# Mutating a nanobody against a MazG-like protein

The target is a bacterial MazG-like nucleotide pyrophosphohydrolase family protein.

Target sequence: MNIEIALAQIFSEVERAEKLHPDWPTNPIHQAAIVTEEAGELLQASLNHNERRGSKKAMITEAIHTAASVIRFLKNINEESDESFHNVSVP

Starting nanobody, numbered sequentially rather than by an antibody scheme: EVQLVESGGGLVQPGRSLTLSCAASGFTVSDAGLGWYRQAPGKQRELVAAIVGSYTVYADSVKGRFTISRDNAKNSIYLQMNSLRPEDTALYYCAAGEFVDEFDYWGQGTQVTVSS

Co-folded model of the target and the binder:
């Protein structure tokens, strides 16, 4: 996939995700957990494809979701509130 | 059933302009990755332009000369081709799918010939 095509699809996913889920969490651990969850889904799609039980389209989908979640993480990095710091529990 | 029907090809002189159209049916163009491809004789098919959401991509050879657009009301895709050159001579295809470069649906093509 050409890099310009990949970037266009990632940016389009950011737009879609922000319309569907406009509320980005204010807790920084929850923000990182979203990214980690998407990366875990990418790993699962890649494992399935490697075992010839999943599609290349599934890997593309989860790769786009992971990259879009990282962009949303960075876009919102300065949207923290003092209350989110006080309420953070480390698992 | 998904269909893509290209039109607007023809013979044109170098330096002139041409607009290609692609009428889509069986899906909504606002929901899809869309592209224009071309294939010259003896060459591999190449991406000319793509649109996904509000974002566009162009091959280096056509940047600044060609413009892809989408008309959601007419369920159609366009390629505006300005400053045409002999090397733009090709069969031009409209394509659609969930992902650009993984297109599921293709039109039959429209011929563009640029010569004196």
């Amino acid at each position: 996939m050409n890099i310009e095509i990949a970037l266009a699809q990632i940016f389009s996913e950011v737009e879609r995700a922000e319309k569907l889920h406009p509320d980005w969490p204010t807790n920084p651990i929850h923000q990182a957990a979203i990214v980690t969850e998407e990366a875990g889904e990418l790993l699962q799609a890649s494992l399935n494809h490697n075992e010839r039980r999943g599609s290349k389209k599934a890997m593309i989908t989860e790769a786009i979701h992971t990259a879009a979640s990282v962009i949303r993480f960075l876009k919102n990095i300065n949207e923290e509130s003092d209350e989110s710091f006080h309420n953070v529990s480390v698992p | 059933e998904v269909q893509l029907v290209e039109s607007g090809g023809g013979l044109v002189q170098p330096g002139r302009s041409l607009t290609l159209s692609c009428a889509a049916s069986g899906f909504t163009v606002s929901d899809a990755g869309l592209g224009w491809y071309r294939q010259a004789p003896g060459k591999q098919r190449e991406l000319v332009a793509a649109i996904v959401g509000s974002y566009t991509v162009y091959a280096d050879s056509v940047k600044g000369r060609f413009t892809i657009s989408r008309d959601n009301a007419k369920n159609s895709i366009y390629l505006q081709m300005n400053s045409l050159r002999p090397e733009d001579t090709a069969l031009y295809y409209c394509a659609a799918g969930e992902f650009v470069d993984e297109f599921d649906y293709w039109g039959q093509g429209t011929q563009v010939t640029v010569s004196s």

All structures and binding outcomes described here are computed predictions, not measurements.

## F99->Y, V100->L and D101->S

In the starting binder's CDR3, F99 lies against target Q9, K57, I60, T61 and I64, V100 contacts I5 and Q9, and D101 grazes the target's N-terminus. The three mutations are evaluated together, and the prediction is favorable.

The pose shifts. Y99 hydrogen-bonds to target E13 and leans on R16, L100 reaches Q9, E13 and I64, and the S101 backbone bonds to Q9. Plausibly, tyrosine suits the charged patch while leucine takes over covering nonpolar I64, though no mutation is isolated. This variant becomes the reference, the design that subsequent mutations are made from and compared with.

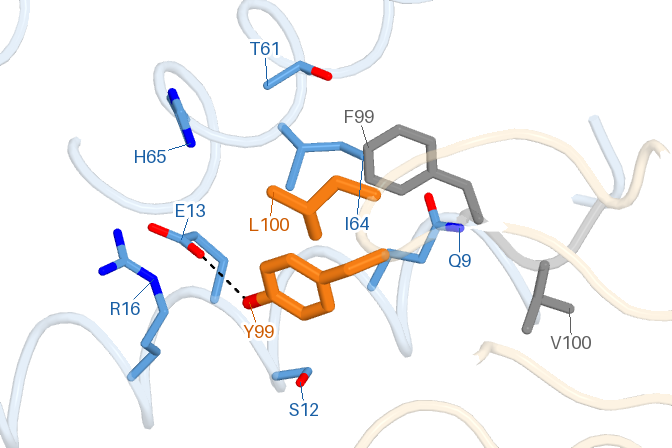
V100->L and F99->Y near target Q9, E13, R16 and I64, with the old binder laid onto the new pose, old side chains gray, new ones orange and target residues blue. Dashes in these pictures mark polar contacts in a single prediction; the text counts only contacts that most of the models share.

## G33->L and D104->E

Neither G33 in CDR1 nor D104 in CDR3 steadily touches the target. Should these mutations be adopted, the target is predicted to be held more tightly.

L33 rests against target I5 and Q9, and CDR2 gains contact with A8 and S12, while E104 stays unengaged. Leucine may fill space that glycine leaves empty, although the mutations are not tested separately. Both are carried into the new reference.

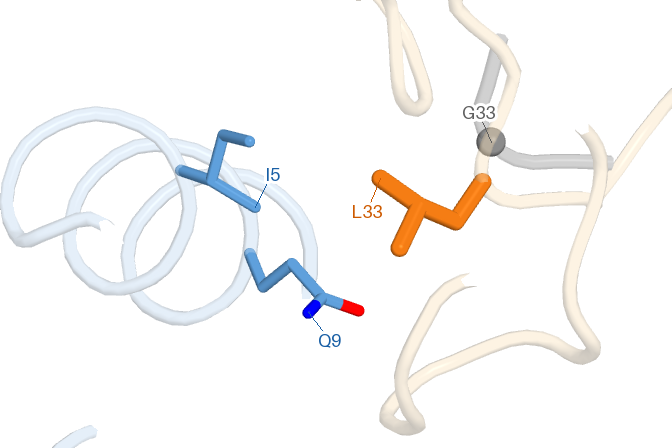
G33->L beside target I5 and Q9.

## S101->N and E102->Y

The binder is altered at S101, which contacts target Q9 and K57, and at E102, which forms a salt bridge with K56 and touches I60. Its predicted grip stays about as it was.

N101 adds hydrogen bonds to target T61 and the K57 backbone, while Y102 lies along K57 and I60. These gains may offset the lost salt bridge. The reference is retained.

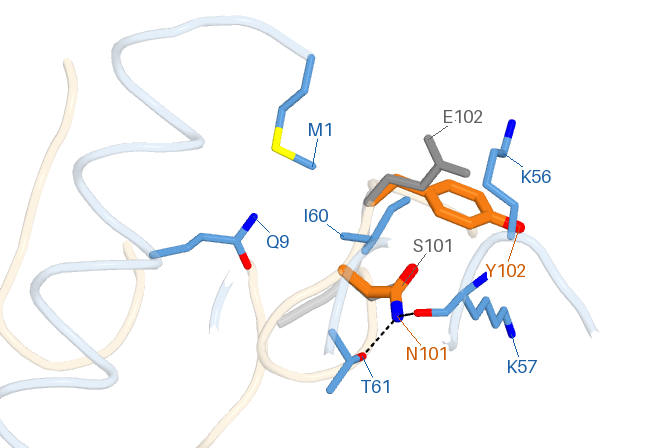
S101->N and E102->Y near target K56, K57, I60 and T61.

## G53->Y, Y55->Q and S101->W

In CDR2, G53 grazes target S12 and Y55 covers A8, F11, S12 and E15; in CDR3, S101 meets Q9 and K57. The computed verdict on replacing them is strongly unfavorable.

Y53 reaches target S12 and R16, and W101 spreads over K56, K57 and I60, but Q55 loses E15 and binder L100 no longer nestles against Q9 and E13. The added bulk probably unseats existing contacts.

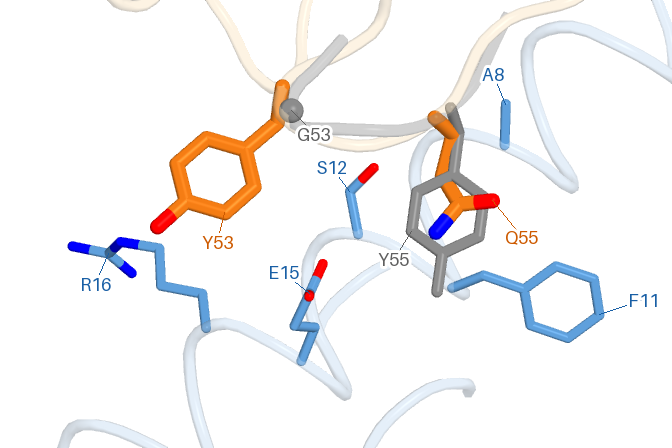
Y55->Q and G53->Y near target F11, S12, E15 and R16.

## Y99->H and L100->R

Binder Y99 engages target E13 and R16, and L100 sits among Q9, E13, T61 and I64. With these mutations, the target is expected to be held far more weakly.

H99 has no lasting contact, and R100 hydrogen-bonds to target S12 but approaches the positive R16. Histidine may be too short to reach E13, and arginine seems to trade nonpolar contact for repulsion.

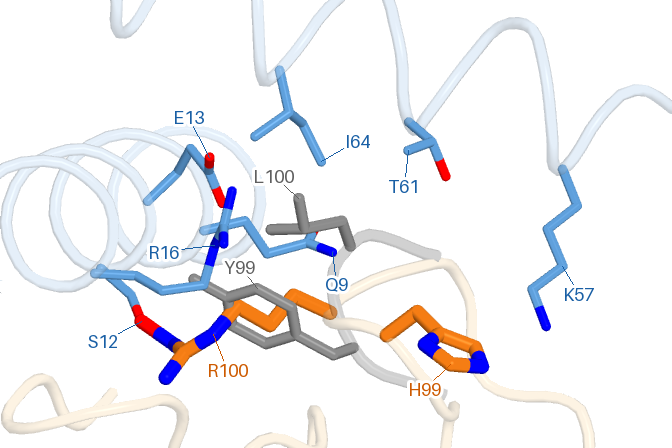
L100->R and Y99->H near target S12, E13, R16 and I64.

## S101->T and E104->D

The binder is changed at S101, next to target Q9 and K57, and at the unengaged E104. Its modelled grip is essentially unchanged.

T101 keeps serine's contacts. D104 forms a salt bridge with target K57 as binder E98 loses its own, apparently an even exchange. Neither mutation is carried forward.

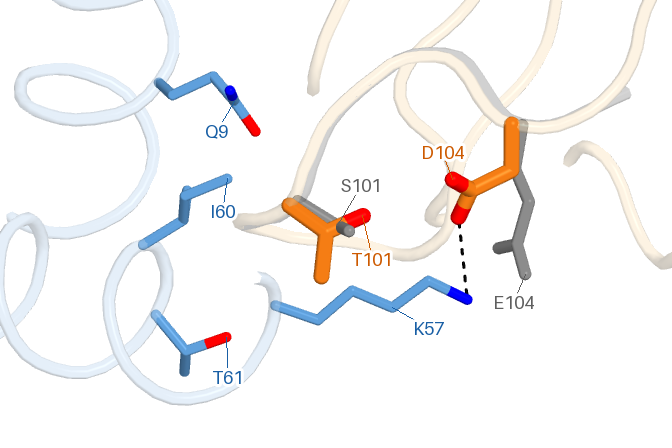
S101->T and E104->D near target Q9 and K57.

## L33->N and V52->L

Binder L33 touches target I5 and Q9, and V52 in CDR2 touches A8, Q9 and S12. Assessed together, the mutations are predicted to be highly unfavorable.

N33 hydrogen-bonds to target Q9 but leaves I5, while L52 gains I5 and gives up contact with S12. A polar amide may substitute poorly for leucine here, and the larger L52 may disturb a close fit.

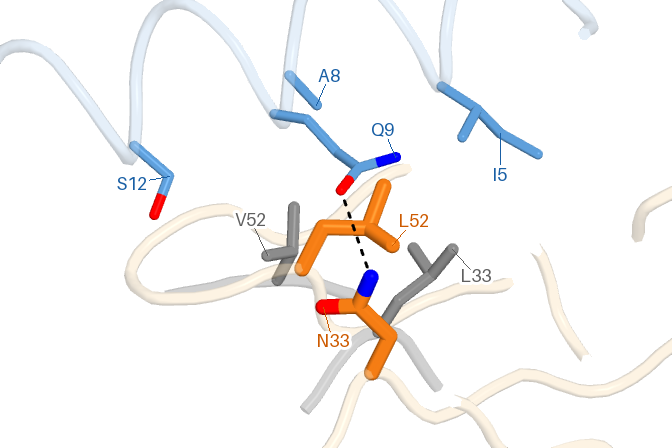
V52->L and L33->N against target I5, A8, Q9 and S12.

## Y55->L and L100->R

Binder Y55 spans the target helix from A8 to E15, and L100 contacts Q9, E13, T61 and I64. Should both be replaced, the predicted hold is much weaker.

L55 loses target E15. R100 forms a salt bridge with E13 and a hydrogen bond to H65, yet again lies near R16, and binder D60 nears target E4. These like charges may outweigh the new bonds.

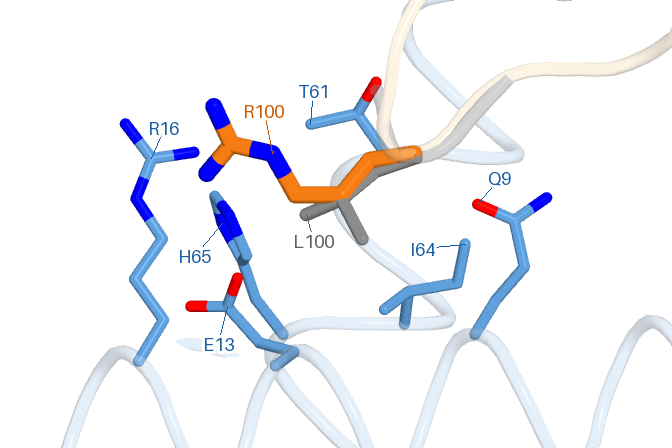
L100->R among target E13, R16, I64 and H65.

## L100->I and S101->A

CDR3 is altered at L100, which stretches from target Q9 and E13 to T61 and I64, and at S101, beside Q9 and K57. The predicted grip loosens.

A101 preserves serine's contacts, but I100 retains only T61 and I64. Branching nearer the backbone probably keeps isoleucine from spanning both target helices.

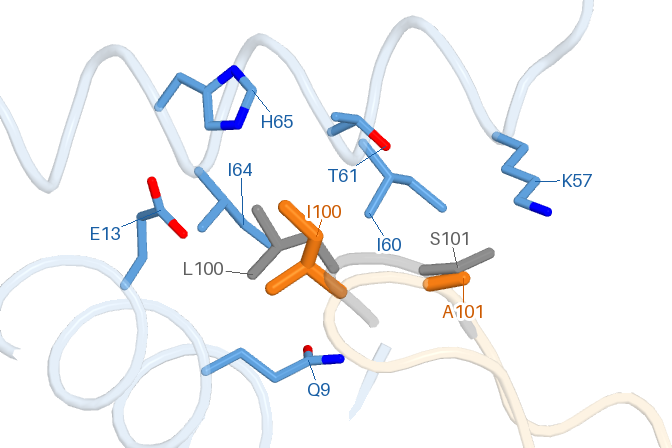
L100->I and S101->A near target Q9, E13, K57 and I64.

## V57->Y and E102->W

Binder V57 in CDR2 touches target E4 and I5, while E102 meets K56 and I60. The computed effect of mutating both is strongly unfavorable.

Y57 additionally reaches target N2, W102 turns toward M1 and I5, and binder L100 loses Q9. Large rings near the target's N-terminus may displace CDR3. The lost salt bridge seems an insufficient explanation, since the Y102 variant tolerates that loss.

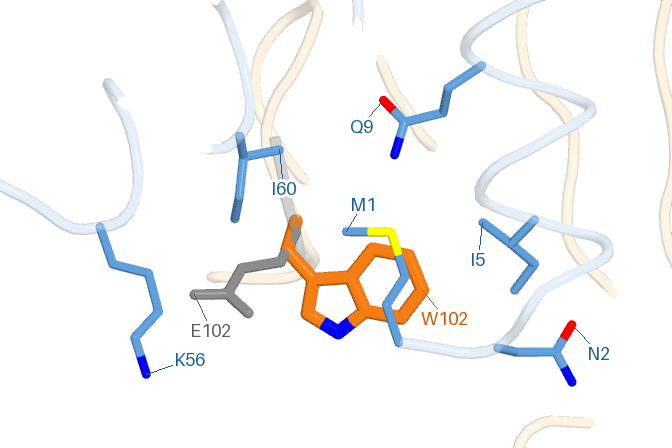
E102->W with target M1, I5, K56 and I60.

## Y55->L, Y99->K and L100->T

Binder Y55 extends to target E15, Y99 engages E13 and R16, and L100 links Q9 and E13 with T61 and I64. If all three are mutated, a weaker hold is expected.

L55 loses target E15, K99 contacts Q9 and S12 without pairing with E13, and T100 keeps only T61 and I64. Leaving E13 and R16 unattended probably contributes.

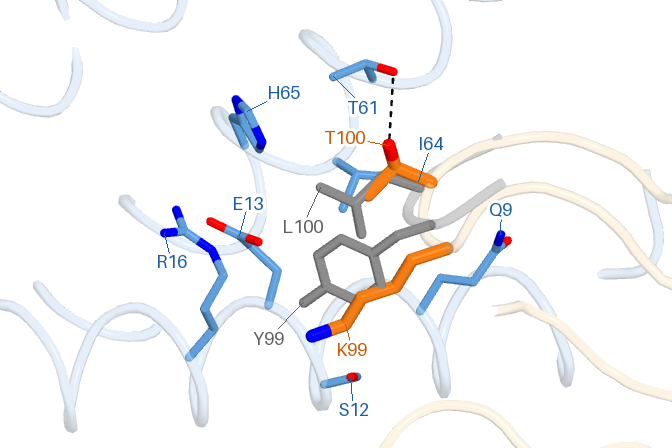
L100->T and Y99->K near target S12, E13, R16 and T61.

## Y55->Q and L100->T

The binder is changed at Y55, over target A8, F11, S12 and E15, and at L100, between the target helices. Its modelled grip slackens.

Q55 hydrogen-bonds to target E15 and T100 to T61, but T100 misses Q9 and E13, and binder Y99 loses its bond to the E13 side chain. The new polar bonds apparently cannot replace the larger residues' fit.

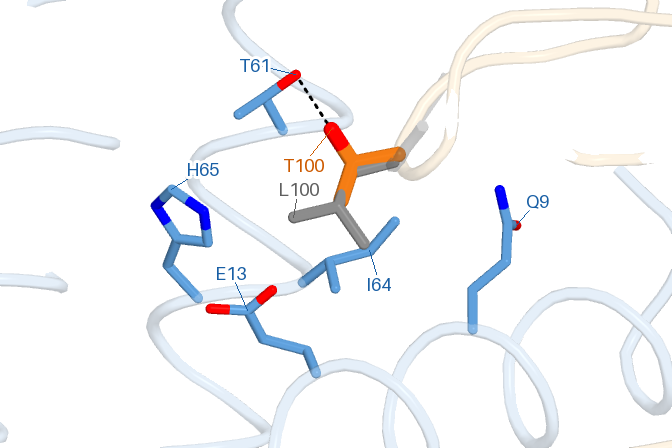
L100->T among target Q9, E13, T61 and I64.

## E98->Y and F103->Q

In CDR3, E98 forms a salt bridge with target K57, and F103 rests on I5. On evaluation, the prediction for this pair is strongly unfavorable.

The pose changes: Y98 lies against target K57 and I60, Q103 disengages, and binder Y99 loses E13 and R16. The original residues may brace the loop, though their contributions cannot be separated.

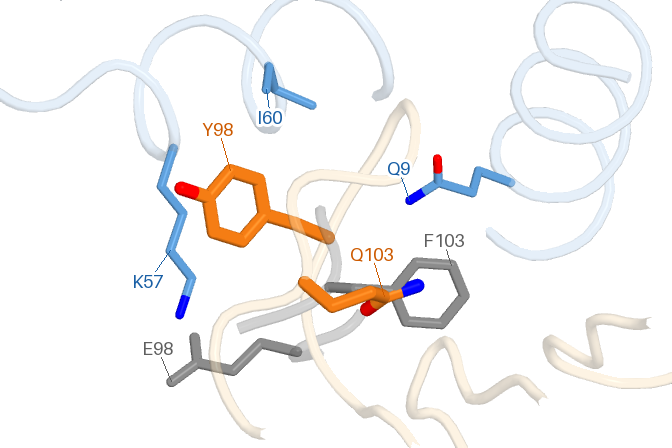
E98->Y and F103->Q near target Q9, K57 and I60, with the old binder laid onto the new pose.

## Y58->W, L100->G and E102->R

Binder Y58 in CDR2 skims target E4, L100 sits between the helices, and E102 pairs with K56. Should these mutations be made, the target is predicted to be held far less tightly.

W58 remains peripheral, G100 keeps only backbone bonds to target Q9 and T61, and R102 touches I60 without the salt bridge. Glycine probably leaves a gap and makes the loop more flexible, while arginine may suit this lysine-bearing helix poorly.

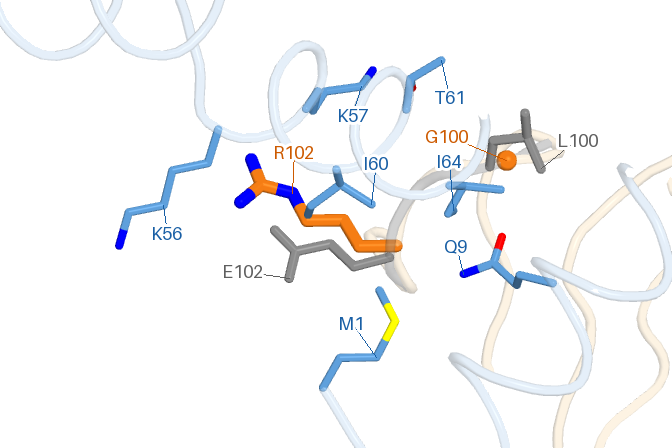
L100->G and E102->R near target Q9, K56, I60 and I64.

## A50->S, Y55->N and E102->G

The binder is altered at A50 in CDR2, touching target I5, at Y55, covering A8, F11, S12 and E15, and at E102, meeting K56 and I60. Its computed grip weakens.

S50 scarcely reaches target I5, N55 bonds to E15 but loses F11 and S12, and G102 offers only a backbone bond to Q9. Reduced surface coverage is a likely cause.

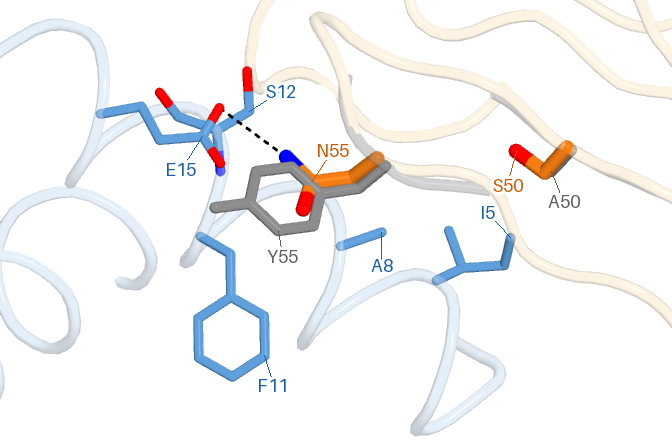
Y55->N and A50->S near target I5, F11, S12 and E15.

## V57->I and E98->D

Binder V57 contacts target E4 and I5, and E98 pairs with target K57. These conservative mutations are evaluated, and the predicted effect is unfavorable.

I57 adds target A8 and D98 keeps the salt bridge, so local contacts do not explain the result. Elsewhere, binder L33 loses target Q9 and V52 loses S12, suggesting a subtle change in seating.

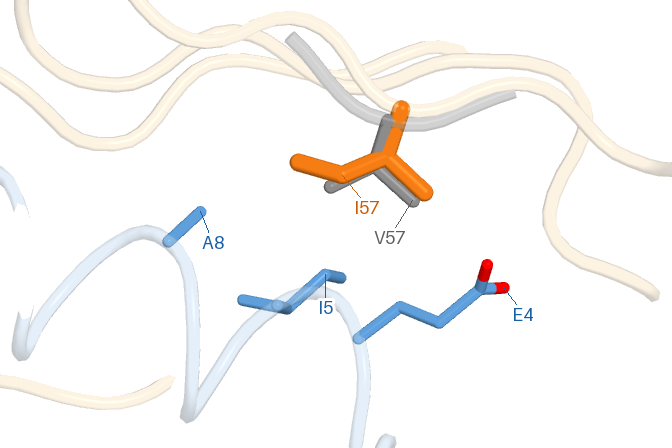
V57->I beside target E4, I5 and A8.

## Y55->I and L100->Y

Binder Y55 lies across target A8, F11, S12 and E15, and L100 against Q9, E13, T61 and I64. With both mutated, a much weaker hold is predicted.

I55 loses target E15. Y100 hydrogen-bonds to E13 and R16, while binder Y99 loses its bonds to E13, suggesting that the adjacent tyrosines compete for one partner.

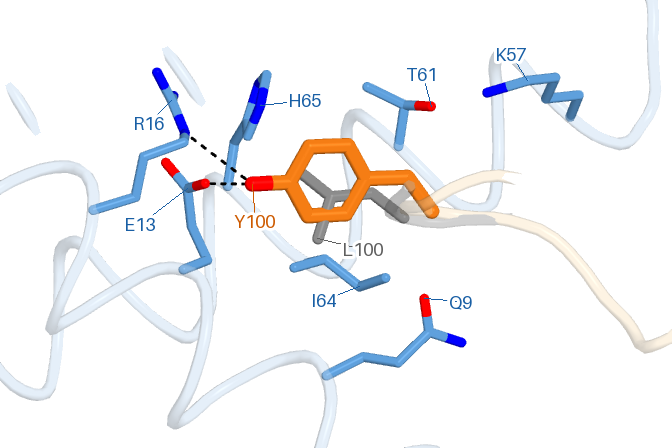
L100->Y among target E13, R16, T61 and I64.

## The resulting design and what the target favors

The best design is the reference established by the second variant, carrying G33->L, F99->Y, V100->L, D101->S and D104->E. It is predicted to bind far better than the starting nanobody, and its interface is modelled with confidence.

Final sequence: EVQLVESGGGLVQPGRSLTLSCAASGFTVSDALLGWYRQAPGKQRELVAAIVGSYTVYADSVKGRFTISRDNAKNSIYLQMNSLRPEDTALYYCAAGEYLSEFEYWGQGTQVTVSS

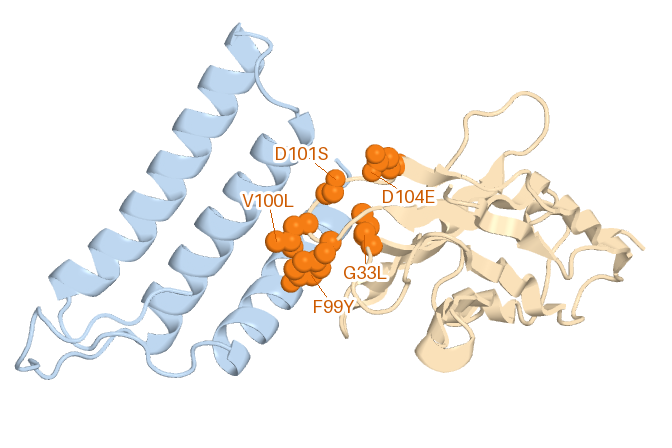
The final complex, with the target pale blue, the binder pale orange and side chains that differ from the start as orange spheres.

Because the mutations come in groups, preferences at single positions are inferences. The predictions favor a CDR3 that spans both target helices, with leucine at binder position 100 fitting among target Q9, E13, T61 and I64, and tyrosine at 99 engaging E13 and R16. They also favor nonpolar cover for target I5 from binder L33, A50, V57, F103 and framework L47, a compact valine at 52, and tyrosine at 55 reaching from target A8 to E15.

Binder E98 and E102 complement target K57 and K56, although either salt bridge can apparently be traded for other contacts, and position 101 accepts serine, threonine or asparagine. The predictions disfavor variants with charged, aromatic, beta-branched or absent side chains at binder position 100, smaller residues at 55, polar replacements facing target I5, or extra bulk in CDR2. Added hydrogen bonds do not appear to compensate for losing close fit along these helices.